# Pairing with a strand edge on a CheW-like protein

An exposed β-strand edge poses two chemical problems. Its backbone needs hydrogen-bond partners in the proper register, and the surrounding side chains, here a mix of hydrophobic and charged groups, need compatible neighbors. This site lay on a CheW-like domain-containing protein from Aminivibrio, and its partner was a 72-residue minibinder. All structures and outcomes here were computed, not measured.

Target sequence: MRRPGREARRGDVDRDSYLVFVIDGRRFAMPCECVVHVAAAAELLEIPEAPPCVRGVANLGGEPVPVTDIRRRPNASFPEMELSDRFIFFRKGTHLCGLLADSVEGVESLAPGTAPLSLPSTHGEDREERTVLVAYEPGAEQGILIRSPDDLSPLTDRELQSIDRVVSSAGASS

Starting binder: SLEEAVERIAREVLEKYPDVSEEELREALRRELSEVLELGYEFSFLPLKVNGEKIRVFVEVNGEYNFKVLKI

Computed backbone of the complex, before any changes:
Amino acid sequence: MRRPGREARRGDVDRDSYLVFVIDGRRFAMPCECVVHVAAAAELLEIPEAPPCVRGVANLGGEPVPVTDIRRRPNASFPEMELSDRFIFFRKGTHLCGLLADSVEGVESLAPGTAPLSLPSTHGEDREERTVLVAYEPGAEQGILIRSPDDLSPLTDRELQSIDRVVSSAGASS
Amino acid sequence: SLEEAVERIAREVLEKYPDVSEEELREALRRELSEVLELGYEFSFLPLKVNGEKIRVFVEVNGEYNFKVLKI
């Protein structure tokens, strides 16, 4: 993005534009630079051999795009899609990815900061202290978790390429 | 109408990029907004090429020909 914010002035907090969306009752945000399109959720072509997080493939203007669903699965199956669900299409490197969200709230100007995330360890010495990016809106009670494309699409480049080959070679359409 | 939407958005873009060709800007917007409507997108980044300048406009669609500019 060329000019995501305003020219900085003394005392101003740097802010960028983010698409804010909801998954499993939690608010997340992705940098707008990564977003390509947002559309109402629609029927997906299921691929049985796909990685477990892949709900199916969407037809985005003639291009097959894998859509991941990272919502909780209390019954070992994807939750049912609702009419209010949305697909967020975004870029991860050279790949186009989709993410199923419960809703999209819109675009907000946010100034994220780091916050520590310390998880209790039951065993072992691998006690890495993690940090997360969080932003708060004025008056909001909950923070917004800032996620990158890597955070939102767990698929590797190899997995993305494999899905592209399967869909393209089969001549599938959604 | 599509032309009314193109004119409104072009005006906003020209405020930030006053030196770009208005004719080329309107043509690019017409093409991109038509595609957004045809494909039913609710939010979309419009990649505009005007005078060799690359301009990205993020829009929200709130109905037929009802575009809200969220970011330029």

Initially, the binder's first strand paired with the target backbone, E42 and F43 with target V38 and F45 with target V36. Binder F43 and F58 covered a valine-rich patch, while loop residue Y41 lay against target H37 and L60.

## 1. F45L+N62G

The short version for F45L+N62G: likely better binding. In the binder's first strand, leucine kept the backbone hydrogen bond to target V36 and added packing against it, perhaps fitting more easily than the ring. Binder loop position 62 made no lasting contact either way, and binder K71 left target S17. Neither change could be credited alone, and both entered the new incumbent, the best design so far.

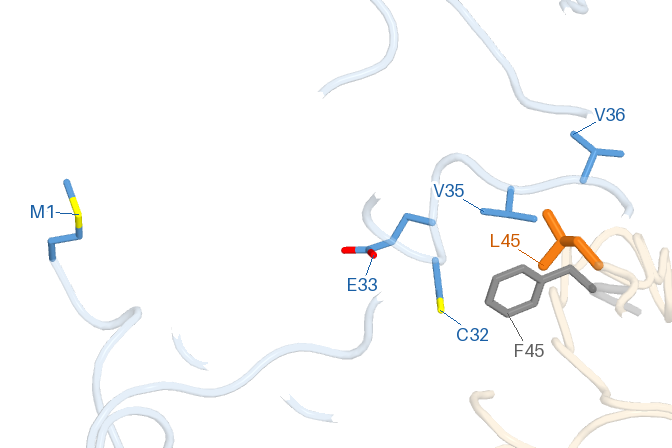
Binder F45L, with the old side chain gray, the new one orange, and target M1, C32, E33, V35 and V36 blue. Only one of the repeated predictions is pictured each time, with dashes for its possible hydrogen bonds; the text follows the consensus of the predictions, so the two can differ.

## 2. L39G

Modeling suggested that, upon L39G, the binder gained affinity for the target. This leucine in the second helix had only grazed target G61, and glycine made no persistent contact. Elsewhere, binder K71 gained a salt bridge to target D16, while binder L45 lost its packing on target V36. The benefit may therefore have been indirect. G39 was carried forward.

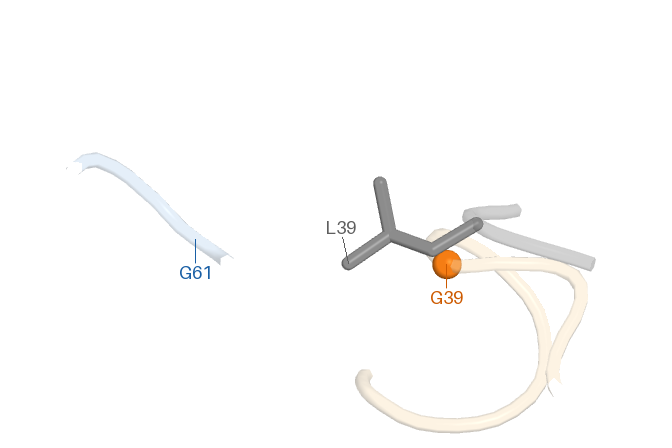
Binder L39G beside target G61.

## 3. Y41M+L45E

Under Y41M+L45E, predicted affinity held steady. Binder Y41 had covered target H37, A39 and L60, whereas methionine reached only H37. Glutamate kept the backbone bond to target V36, packed against it and formed a salt bridge with target R91, although binder R56 now sat near that like charge. Gains and losses may have canceled, and the incumbent stayed.

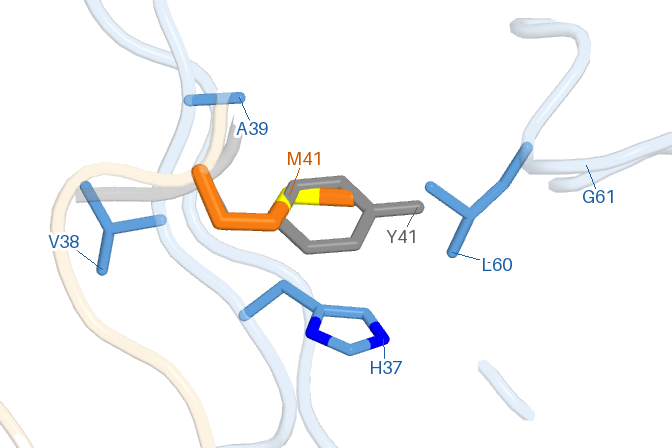
Binder Y41M with target H37, V38, A39, L60 and G61.

## 4. Y41I+F58V

For the Y41I+F58V candidate, computed affinity declined sharply. The tyrosine had rested on target H37, A39 and L60, and F58, in the binder's second strand, on target C32, V35 and V107. This candidate could not be placed reliably, so its contacts were unknown. Trading both rings for smaller, branched side chains plausibly removed too much packing, and neither change was kept.

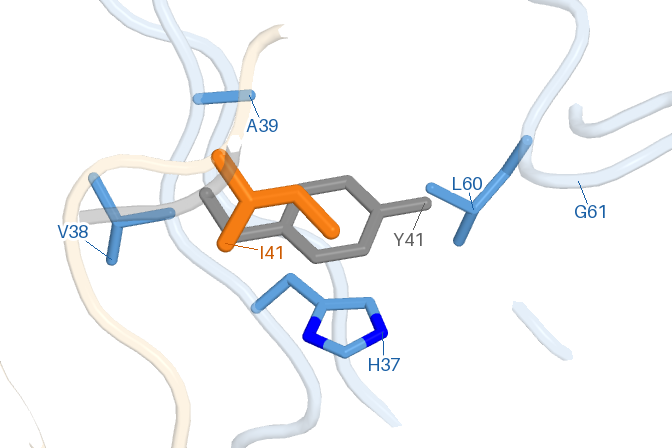
Binder Y41I with target H37, V38, A39, L60 and G61.

## 5. F43V+S44T

Within the binder, F43V+S44T greatly decreased predicted affinity. The phenylalanine had spanned target L19, V38, V104, G106 and V107, but valine retained only the packing and backbone bond with V38. Threonine preserved serine's hydrogen bond to target H37 and added one to the backbone of target V36. Uncovering the hydrophobic patch seemed the likelier cause, though the changes were not separated. Both were dropped.

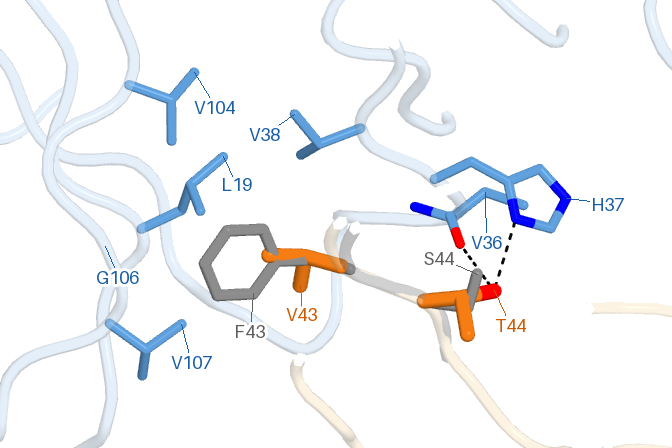
Binder F43V+S44T with target L19, V36, H37, V38, V104, G106 and V107.

## 6. L70M+K71H

The short version for L70M+K71H: likely no change in binding. In the binder's terminal loop, methionine lay against target V107 as leucine had. Histidine gave up lysine's salt bridges to target D16 and E33 and settled against target S17. Those bridges may have been worth little, as is common where water competes for charges. The incumbent remained.

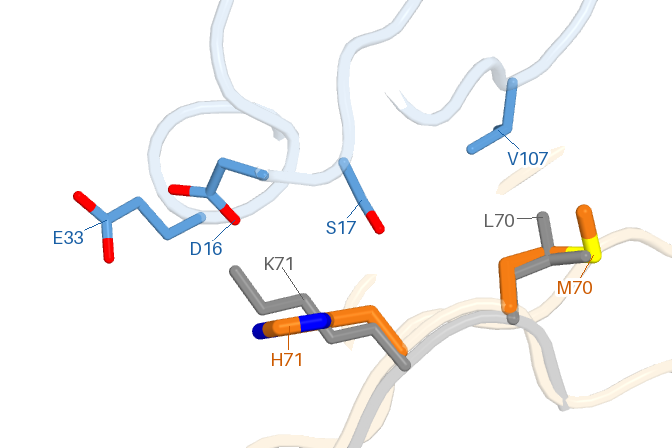
Binder L70M+K71H with target D16, S17, E33 and V107.

## 7. S44D+L45A

Modeling suggested that, upon S44D+L45A, the binder lost much of its affinity. Aspartate still hydrogen-bonded to target H37, and alanine kept the backbone bond to target V36 while gaining packing there, so the contacts did not explain the loss. Placing a charge at the interface and using weaker strand formers were both possible costs. The pair was discarded.

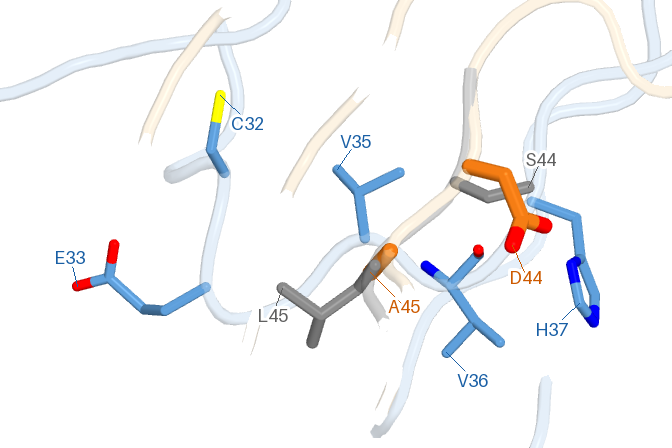
Binder S44D+L45A with target C32, E33, V35, V36 and H37.

## 8. Y41N+E42Q

Under Y41N+E42Q, expected affinity fell steeply. Asparagine touched target H37 but lacked tyrosine's reach to target A39 and L60. Glutamine kept the backbone bond to target V38 and the packing on target R86, but a hydrogen bond replaced the salt bridge. Binder K71 also lost its bridge to target D16. Reduced packing and charge pairing could both have contributed, and the incumbent stood.

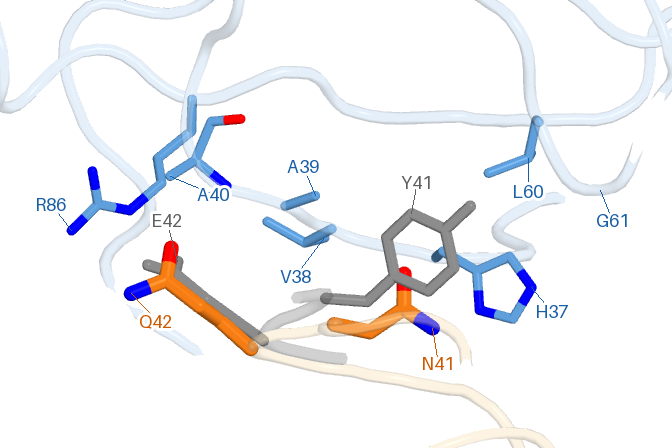
Binder Y41N+E42Q with target H37, V38, A39, A40, L60, G61 and R86.

## 9. F43Y+I72N

For the F43Y+I72N candidate, predicted affinity improved. Tyrosine covered the same target residues as phenylalanine and kept the backbone bond to target V38. Binder position 72 had no stable contact before or after.

The differences appeared elsewhere: binder R56 formed a salt bridge with target E33, binder K68 met target S17, and binder L70 moved from target V107 to C32. This rearrangement may have supplied the gain, though it could not be assigned to either change. Both joined the incumbent.

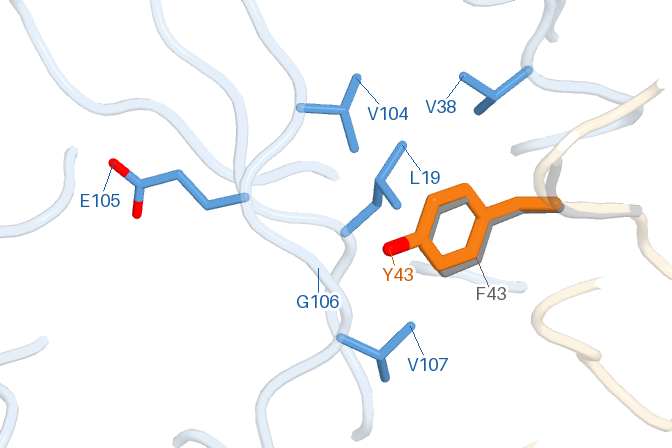
Binder F43Y with target L19, V38, V104, E105, G106 and V107.

## 10. S44M+R56Y

Within the binder, S44M+R56Y severely decreased modeled affinity. Serine had hydrogen-bonded to target H37, and the second-strand arginine had paired with target E33. No dependable bound arrangement emerged for this candidate. Methionine lacks the hydroxyl and tyrosine the charge, so both interactions were presumably lost. Neither change was retained.

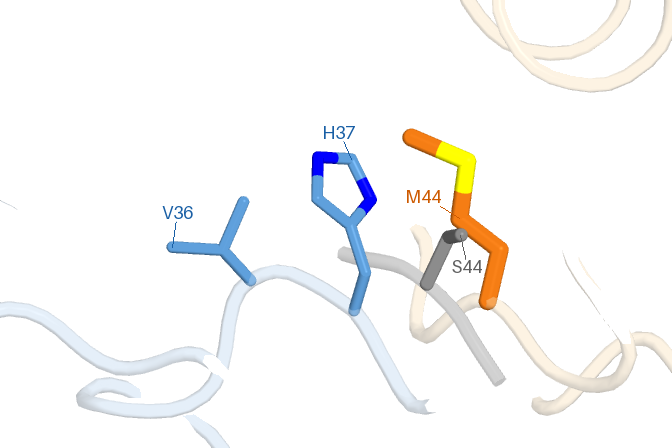
Binder S44M with target V36 and H37.

## 11. L45I+F58I

The short version for L45I+F58I: likely worse binding. Binder I45 kept the backbone bond to target V36 and added packing there. Binder I58 still met target C32, V35 and V107 but no longer reached L19. Target E33 gained a backbone hydrogen bond from binder R56 and lost contact with binder L70. Either isoleucine could have been responsible, and the incumbent was unchanged.

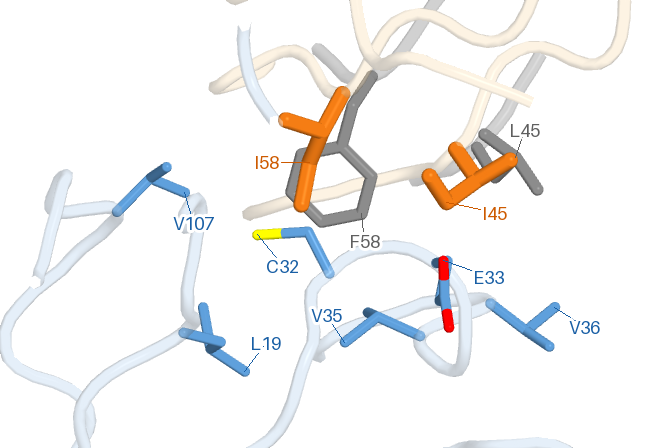
Binder L45I+F58I with target L19, C32, E33, V35, V36 and V107.

## 12. L45I

Modeling suggested that, upon L45I alone, the binder lost a great deal of affinity. Isoleucine preserved leucine's backbone bond and added packing on target E33 and V36, while binder K68 left target S17. These contacts hardly explained so large a loss, although branching next to the backbone might have disturbed the fit. Since the preceding pair had fared less badly, its decline could not simply be blamed on F58I. Leucine stayed.

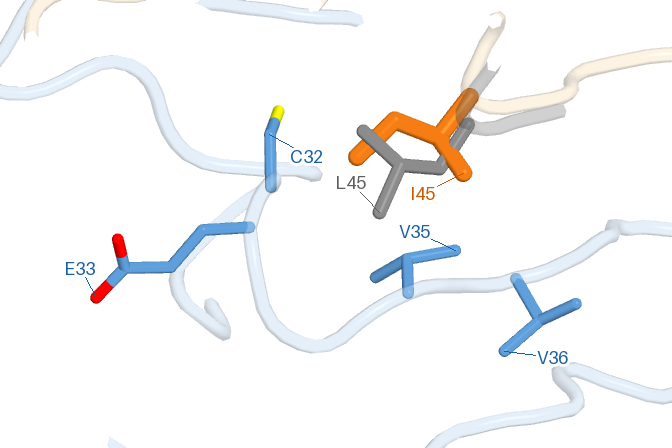
Binder L45I with target C32, E33, V35 and V36.

## 13. Y41L

Under Y41L, predicted affinity went down. Leucine held on to target H37 but lost A39 and L60, suggesting that the broad ring suited this surface better. Methionine had lost the same contacts without a net penalty, but it had come with L45E, which may have compensated. Tyrosine was kept.

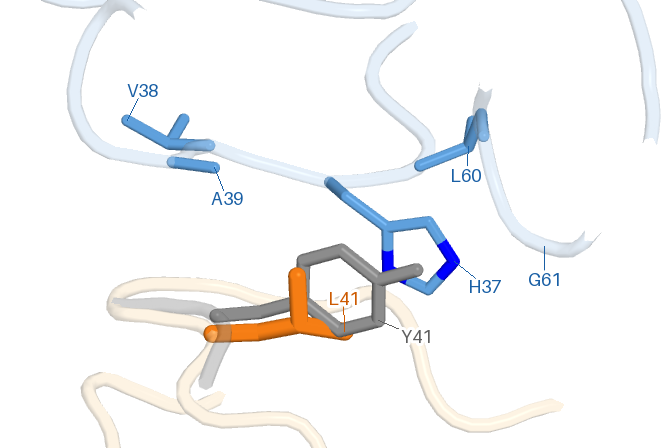
Binder Y41L with target H37, V38, A39, L60 and G61.

## 14. L45H+L70Y

For the L45H+L70Y candidate, computed affinity declined heavily. Histidine maintained the backbone bond to target V36 and gained contact with target E33. Binder L70 had nestled against target C32 and E33, whereas tyrosine only brushed target S17 and C32. Either ring may have fitted poorly in leucine's place, and both were set aside.

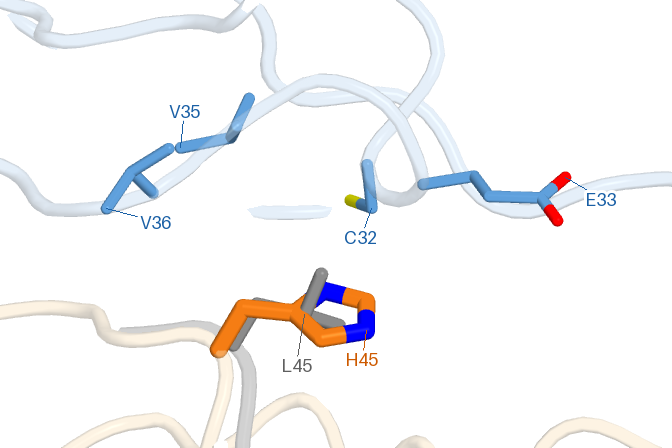
Binder L45H with target C32, E33, V35 and V36.

## 15. K68T

Within the binder, the K68T change did not appreciably alter predicted affinity. This third-strand lysine had lain against target S17 and V107, which the shorter threonine only skimmed. That packing apparently contributed little, and the incumbent stayed.

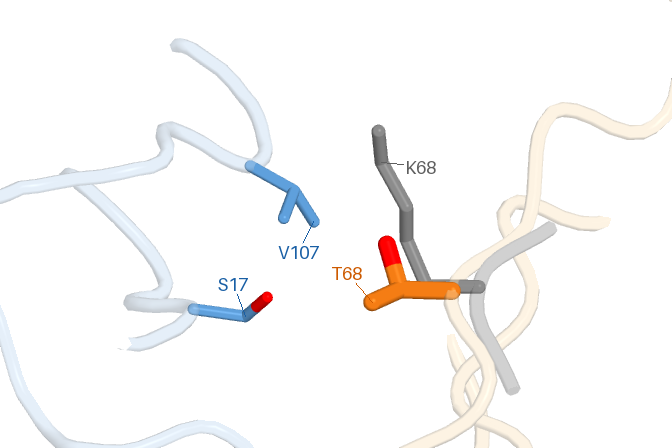
Binder K68T with target S17 and V107.

## 16. E42Y

The short version for E42Y: likely no change in affinity. Tyrosine kept the backbone bond to target V38 and lost the salt bridge to target R86, but packed across target V38, A39, A40 and R86. The broader contact may have repaid the lost charge pair. The incumbent retained glutamate.

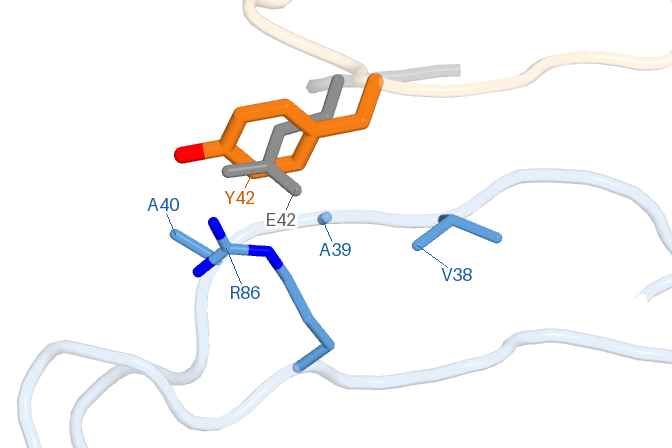
Binder E42Y with target V38, A39, A40 and R86.

## 17. K68L

Modeling suggested that, upon K68L, the binder retained its affinity. Leucine lost lysine's contact with target V107 and made only glancing contact with target S17. As with threonine, this implied that neither the charge nor the reach of lysine was essential. The change was not adopted.

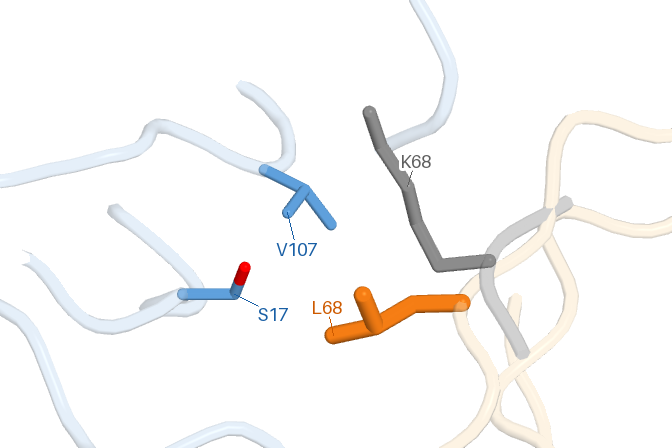
Binder K68L with target S17 and V107.

## The final design and what the target favored

The best design was candidate 9, which carried F45L+N62G, L39G and F43Y+I72N. It was predicted to bind far better than the starting design, and its interface was modeled with confidence.

Final binder: SLEEAVERIAREVLEKYPDVSEEELREALRRELSEVLEGGYEYSLLPLKVNGEKIRVFVEVGGEYNFKVLKN

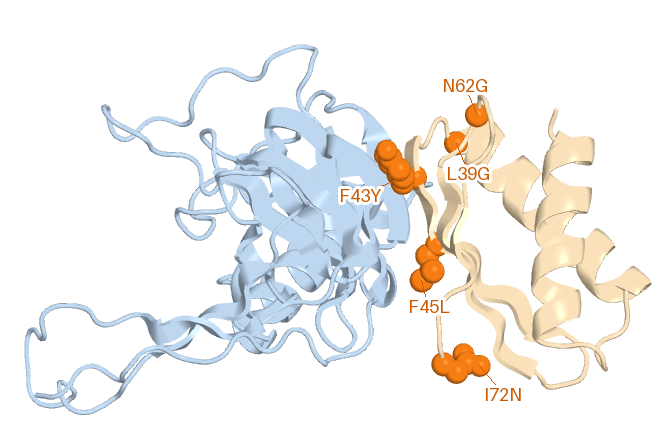
The final complex, with the target pale blue, the binder pale orange and side chains that differ from the start as orange spheres.

The predictions favored a binder strand, positions 42 to 45, paired with the backbone of target V36 and V38, with aromatic side chains around it. Binder Y41 covered target H37, A39 and L60, and binder Y43 spanned the hydrophobic patch around target L19, V38 and V104. Binder F58 extended that cover to target C32 and V35, although the need for its ring was never isolated. The preferred strand had a small, neutral hydrogen-bonding residue at 44, facing target H37, and leucine at 45.

There was more freedom at binder position 42, which accepted either a salt bridge or aromatic packing, at 68, and in one joint change at 70 and 71. The predictions argued against isoleucine at binder position 45 and leucine at 41. With the lesser certainty of paired changes, they also disfavored shrinking the ring at 43, putting charge or bulk at 44, and replacing the leucines at 45 and 70 with rings.